Engineer: The target is a bacterial ArsR regulatory protein.

Target sequence: MTEQEQLRLNARAAVLKALAHPTRLWLLEQLQQQERCVCDLTDGVNADISTVSKHLSLLKQAGIISSRRDGKQIYYRLETPCLLNMFGCIETVLEKNARTHAALIKA

Starting binder: SEEALEDEFEALLDDFFAVKGDENDDPEVMEAFRVIFLAFRNGDGSTAEIVAQLRTLLERTEAAAAQ

Predicted starting complex, target first:
């Protein structure tokens, strides 16, 4: 593996790592619907505003979402909604795993 | 200006979580951030002092990370 190949793979892994948290996946589903402020998002999770702000910032650093400021309110928006298309592939894997597990229990 | 201070707050917010990353959060640091963020959001006090507080928290966090 070349140095350039390693850099590209590391960059891809970083985006995937930003997605790999249940709260961040939930935040992306909310942002797919519309732009939202931190307060609205915090009301929907069992976490405080500092934790939600952290998750939003991590998604922003990865380039998945962007923000804009309106006075003292910060709004977030999903920049790459096509990322959510991969969840369909993930659901197929989860369905296969559930079938395999059910088969083992019945045997 | 007030708008310039608000822009600076957003920039510092991004820098603060860039240092923190996805690591386990120090509860004292996260509580300090929460207090500062809510003061900003609610307009509780001087925006310049609130920006200075976040800048100080970032500097402390950067110093700790360099250890």
């Amino acid at each position: 593996m070349t140095e350039q190949e390693q850099l590209r793979l590391n960059a891809r892994a970083a985006v995937l790592k930003a997605l790999a948290h249940p709260t961040r996946l939930w935040l992306l589903e909310q942002l797919q619907q519309q732009e939202r402020c931190v307060c609205d998002l915090t009301d929907g999770v069992n976490a405080d505003i500092s934790t939600v702000s952290k998750h939003l910032s991590l998604l922003k650093q990865a380039g998945i979402i962007s923000s804009r400021r309106d006075g003292k309110q910060i709004y977030y928006r999903l920049e790459t909604p096509c990322l959510l298309n991969m969840f369909g592939c993930i659901e197929t894997v989860l369905e296969k795993n559930a079938r395999t597990h059910a088969a083992l229990i019945k045997a | 200006s007030e708008e310039a201070l608000e822009d600076e707050f957003e920039a510092l917010l991004d820098d603060f979580f860039a240092v923190k990353g996805d690591e386990n959060d120090d509860p004292e640091v996260m509580e300090a951030f929460r207090v500062i963020f809510l003061a900003f959001r609610n307009g509780d006090g001087s925006t310049a002092e609130i920006v200075a507080q976040l800048r100080t928290l970032l500097e402390r966090t950067e110093a700790a990370a360099a250890q």

All structures and binding effects here are computed, not measured.

Engineer: The first trial is E6W. In the binder's first helix, E6 lies against target R69 and G71 and forms salt bridges with R69 and K72. How would affinity compare with the starting design?

Analyst: Predicted affinity is far lower, so the start remains the working design. Tryptophan still contacts R69 and K72 but cannot pair with their charges, the likely cost. Binder E3 picks up a salt bridge to R69, while binder E2 and T47 lose their bonds to K72.

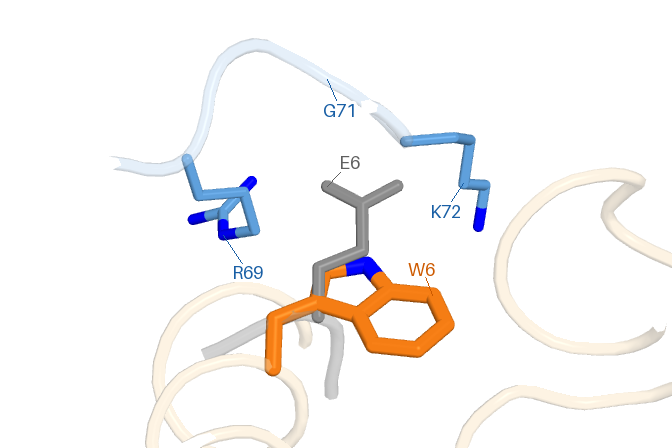
E6W beside target R69, G71 and K72, with the old side chain gray, the new one orange and target residues blue. Here and below, any dashes link polar atoms that lie close in one sampled model; the description keeps to bonds found in a majority of the models.

Engineer: Binder G43, in a loop, only grazes target K72. With G43D as the only difference, would binding stay the same?

Analyst: Yes, it is predicted to stay about level, and the mutation is not kept. The aspartate forms a salt bridge with K72, and binder R34 shifts from target S50 to I49. K72 already has acidic partners, so another may add little.

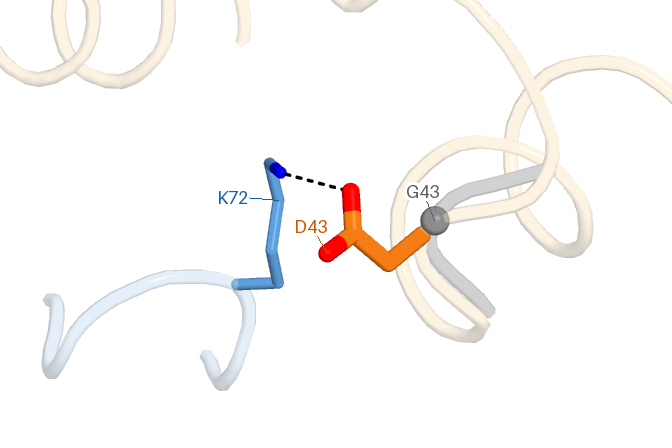
G43D with target K72.

Engineer: T61 sits in the binder's third helix, without lasting target contact. Does T61V retain, exceed or fall short of the working design's binding?

Analyst: It exceeds it in the predictions and becomes the working design. Valine makes no steady contact either, but binder D14 gains hydrogen bonds to target S57 and Q61, and binder G21 gains a backbone bond to K54. The effect seems indirect, perhaps through better packing within the binder.

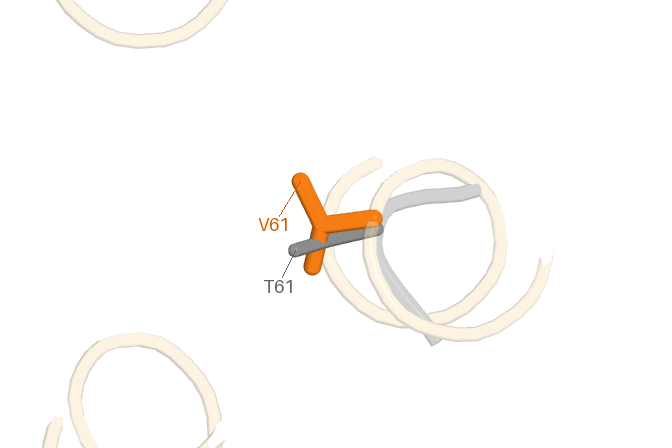
T61V, with no target residue near enough to draw.

Engineer: Binder loop residue D22 forms a salt bridge with target R24. Would you call D22W a stronger or weaker binder?

Analyst: Much weaker, by prediction, so D22 stays. Tryptophan finds no stable contact. Binder E10 also comes off target I74, and D14 loses its new bonds to S57 and Q61. The charge pair with R24 probably anchors the loop in a way a bulky neutral ring cannot.

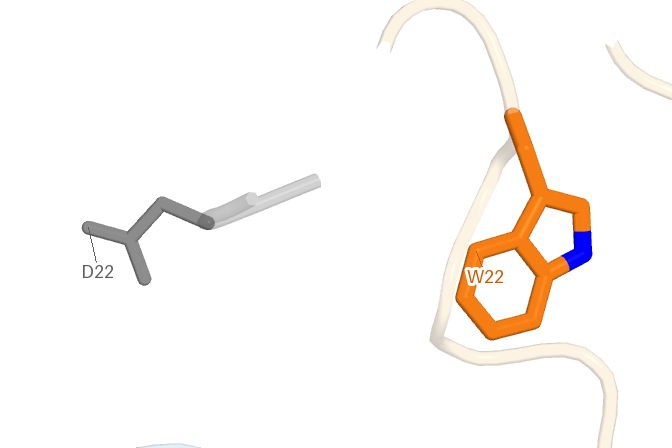
D22W, with the old binder laid onto the new pose and no target residue near enough to draw.

Engineer: Imagine changing only L13M. That first-helix leucine brushes target S57 and I74. How would affinity compare?

Analyst: Predicted affinity is roughly unchanged, and leucine stays. Methionine reaches target Y76 as well, but all its contacts are faint. Exchanging similar hydrophobic side chains apparently does little here by itself.

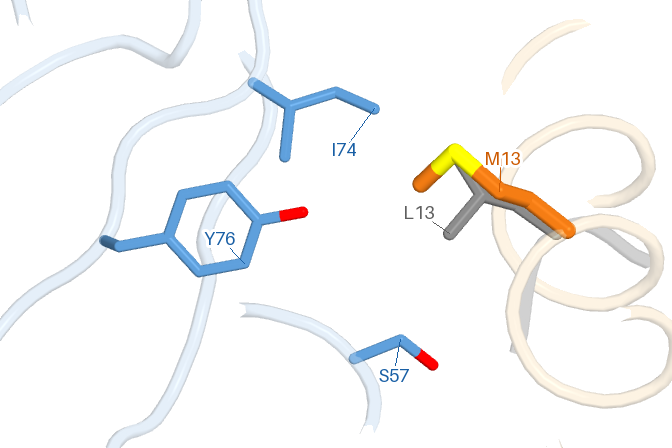
L13M with target S57, I74 and Y76.

Engineer: In the working design, binder G43 has no steady target contact. Would G43S alone leave binding the same?

Analyst: No, it is predicted to decrease, so the mutation is set aside. Serine just grazes target K72, while binder E10 loses I74 and D14 loses its bonds to S57 and Q61. The loop may be subtly altered, but aspartate was tolerated in the starting design, so glycine does not appear essential.

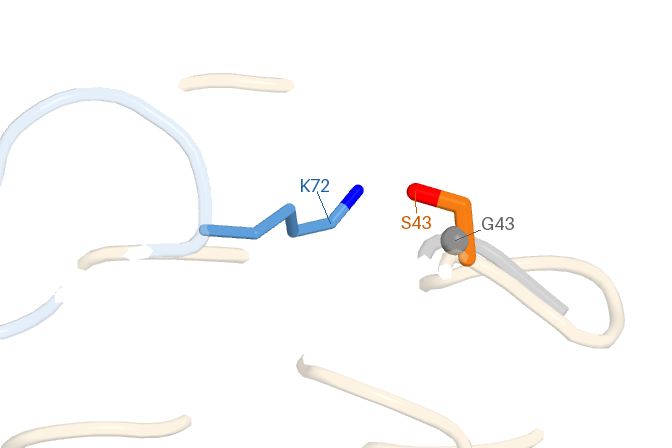
G43S with target K72.

Engineer: Next is L5E, at a first-helix leucine with no consistent target contact. Is binding retained, exceeded or reduced?

Analyst: Modelled binding falls short, and L5 stays. Glutamate finds no target partner, and the same E10 and D14 contacts disappear. More negative charge on an already acidic helix may unsettle it, or the leucine may support the fold.

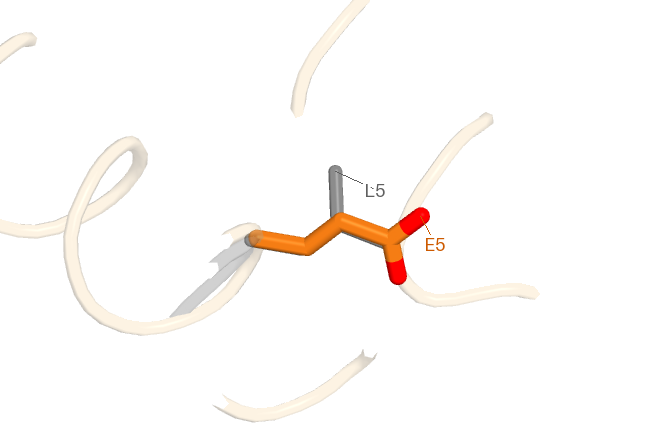
L5E, with no target residue near enough to draw.

Engineer: Now L13M+V29F+G43S. Binder L13 lightly touches target S57 and I74, while V29 in the second helix and G43 have no steady contact. Stronger or weaker?

Analyst: Stronger in the predictions, and all three mutations enter the working design. M13 settles against I74, S43 grazes K72, and F29 has no lasting target contact. Around target K54, binder D22 gains a backbone bond and M30 gains packing, while G21, E23 and D25 lose their bonds. M30 also gains a backbone bond to target S50.

Neither L13M nor G43S helped alone, so V29F or the combination may be responsible. Without a trial of V29F alone, these cannot be told apart.

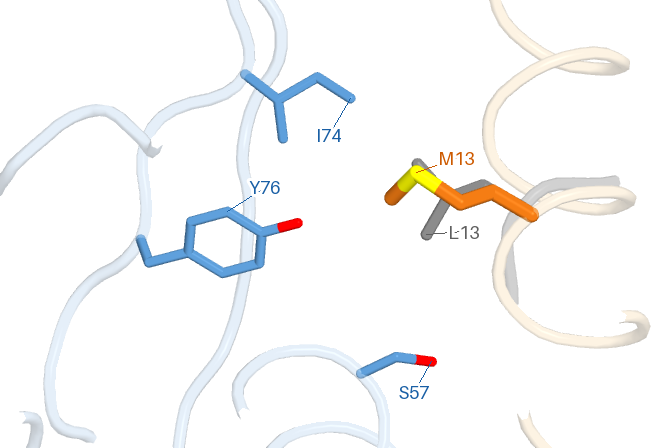
L13M with target S57, I74 and Y76.

Engineer: Suppose the only change is A32G, in the binder's second helix, where alanine has no regular target contact. What happens to affinity?

Analyst: It is predicted to be comparable, and A32 is kept. Glycine makes no steady contact either. It usually destabilizes helices, but any such cost does not show here.

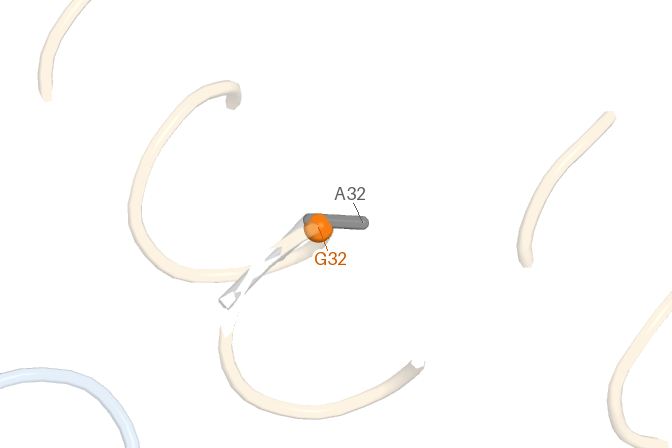
A32G, with no target residue near enough to draw.

Engineer: Take E2H+D22E+T47R. Binder E2 forms a salt bridge with target K72, D22 pairs with R24 and has a backbone bond to K54, and third-helix T47 touches and hydrogen-bonds to K72. Would binding stay the same?

Analyst: No, it is predicted to drop sharply, and none of these is kept. The binder has no reliable placement, so new contacts cannot be read. Removing an acid near K72 while adding arginine could cause repulsion, and the longer glutamate might fit the loop poorly, but no single mutation can be blamed.

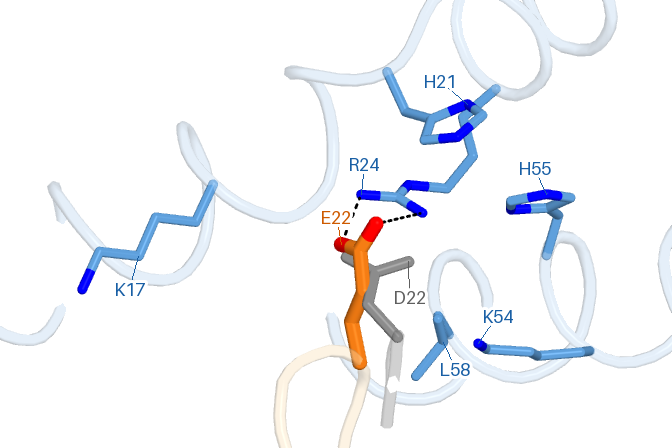
D22E with target K17, H21, R24, K54, H55 and L58.

Engineer: Binder loop residue N24 has a backbone hydrogen bond to target K54. Does N24Y match, exceed or fall short of the working design?

Analyst: Its predicted binding falls far short, so N24 stays. The backbone bond survives and some packing appears elsewhere, including binder A18 on target Q61, but binder F17 loses target S53. These contacts hardly explain so large a drop. Asparagine may support a loop shape that tyrosine disfavors.

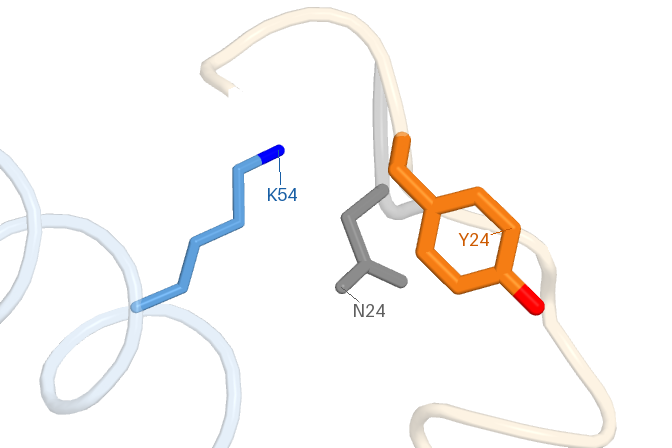
N24Y with target K54.

Engineer: What about E2R+E10P+R41K? Binder E2 pairs with target K72. E10 pairs with K60, hydrogen-bonds to S67 and rests on I74. R41, in the second helix, lies against C39 and Q73. Stronger or weaker?

Analyst: Weaker, as modelled, and the working design stands. R2 has no steady contact, P10 only skims I74, and K41 keeps just C39. The lost salt bridges and a proline within the first helix are plausible causes, though their effects are not separated.

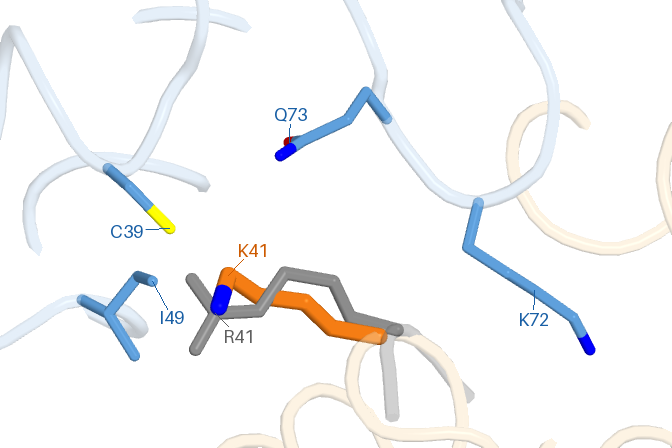
R41K with target C39, I49, K72 and Q73.

Engineer: Binder K20 ends the first helix and has no persistent target contact. How would affinity compare after K20M?

Analyst: Predicted affinity is higher, and K20M joins the working design. Methionine has no steady target contact, but the adjoining loop engages more: binder G21 and D25 regain their bonds to target K54, and D22 packs against L58. Binder T47 loses its packing on K72. Removing a positive charge near a basic surface may help, as may better internal packing.

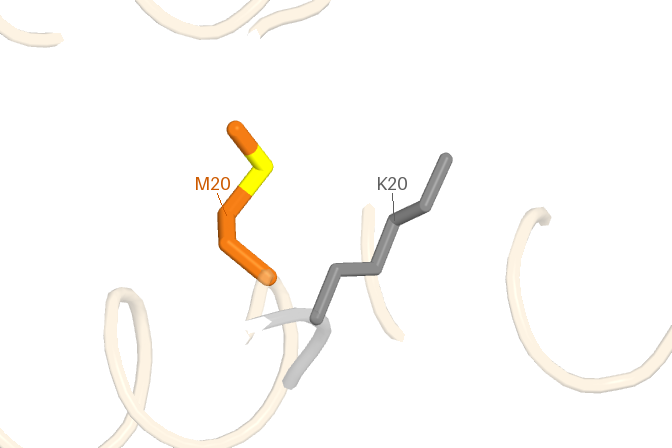
K20M, with no target residue near enough to draw.

Engineer: Consider F37Y+L38N+S43G. In the binder's second helix, F37 rests on target V38 and I49 and L38 brushes I49, while loop residue S43 grazes K72. Would binding hold steady?

Analyst: Yes, the prediction is about the same, and the mutations are not adopted. Tyrosine keeps both hydrophobic contacts, N38 and G43 touch as lightly as their predecessors, and binder R41 gains I49. The preserved aromatic ring probably suffices for this patch.

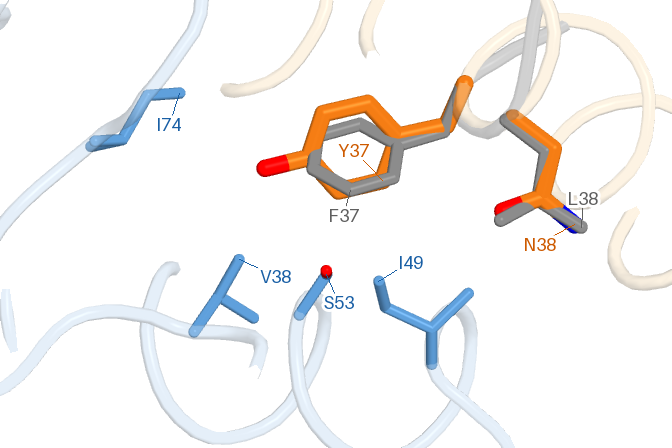
F37Y and L38N with target V38, I49, S53 and I74.

Engineer: Binder R41 lies against target C39. Does R41A retain, exceed or fall short of the working design's binding?

Analyst: It is predicted to retain it, and the working design is unchanged. Alanine loses C39 and only grazes target K72, while binder T47 packs against K72 again. The arginine's contact therefore seems dispensable.

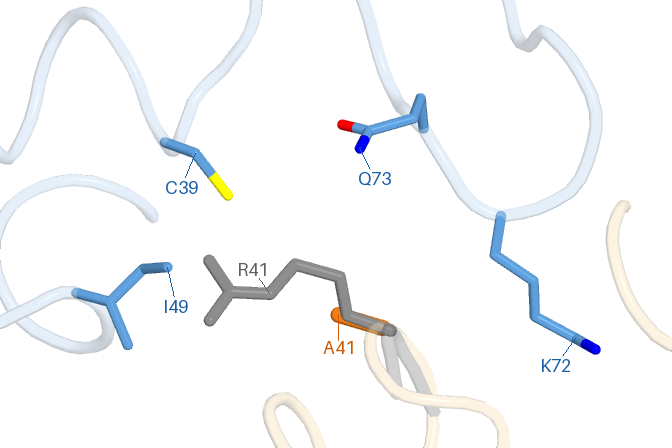
R41A with target C39, I49, K72 and Q73.

Engineer: Now F37Y+R41I+T47I. Binder F37 contacts target V38 and I49, R41 contacts C39, and T47 hydrogen-bonds to K72. Would that be stronger or weaker?

Analyst: Neither, since predicted binding is comparable, and the mutations are left out. Y37 holds only I49, I41 brushes C39, I49 and K72, and I47 skims K72 without the hydrogen bond. Binder E6 loses its packing on K72, and M30 its backbone bond to S50. These contacts may be secondary, though opposing effects could cancel.

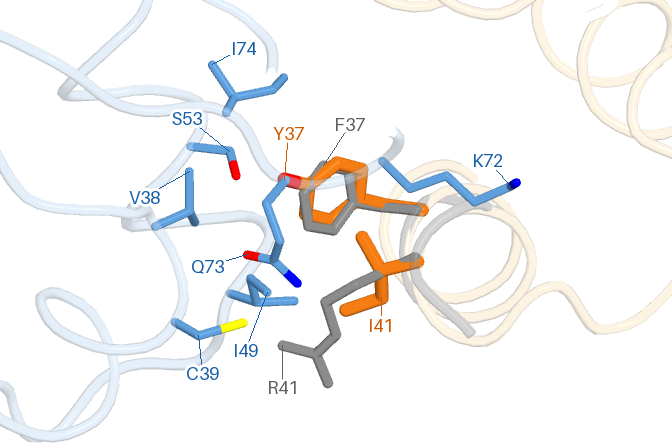
F37Y and R41I with target V38, C39, I49, S53, K72, Q73 and I74.

Engineer: Which design is best overall?

Analyst: The one carrying L13M+K20M+V29F+G43S+T61V. Its predicted binding is far better than the start's, and its interface is confidently modelled.

Final binder: SEEALEDEFEALMDDFFAVMGDENDDPEFMEAFRVIFLAFRNSDGSTAEIVAQLRTLLERVEAAAAQ

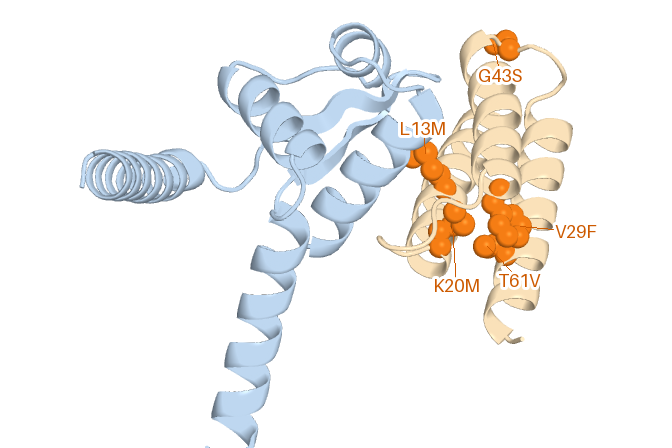
The final complex, with the target pale blue, the binder pale orange and side chains that differ from the start as orange spheres.

Engineer: What does this target want from a binder?

Analyst: The predictions favor acidic side chains facing its basic surface. Binder E2, E6 and D7 meet target R69 and K72, E10 and D14 meet K60, D22 meets R24, and D25 meets K54. E6 and D22 have the clearest support from single mutations.

They also favor keeping hydrophobic packing: binder M13 on target I74, F17 along S53, K54 and S57, M30 and F33 near S50, and an aromatic ring at position 37 on V38 and I49. F17, M30 and F33 were never varied, so their roles rest on contacts alone. Binder positions 32, 38 and 41 look tolerant, and hydrophobic residues at 20 and 61 improve predicted binding without steady target contact.

The predictions argue against bulky aromatics at binder positions 6, 22 and 24, glutamate at 5 and, less certainly, proline in the first helix or positive charge facing target K72.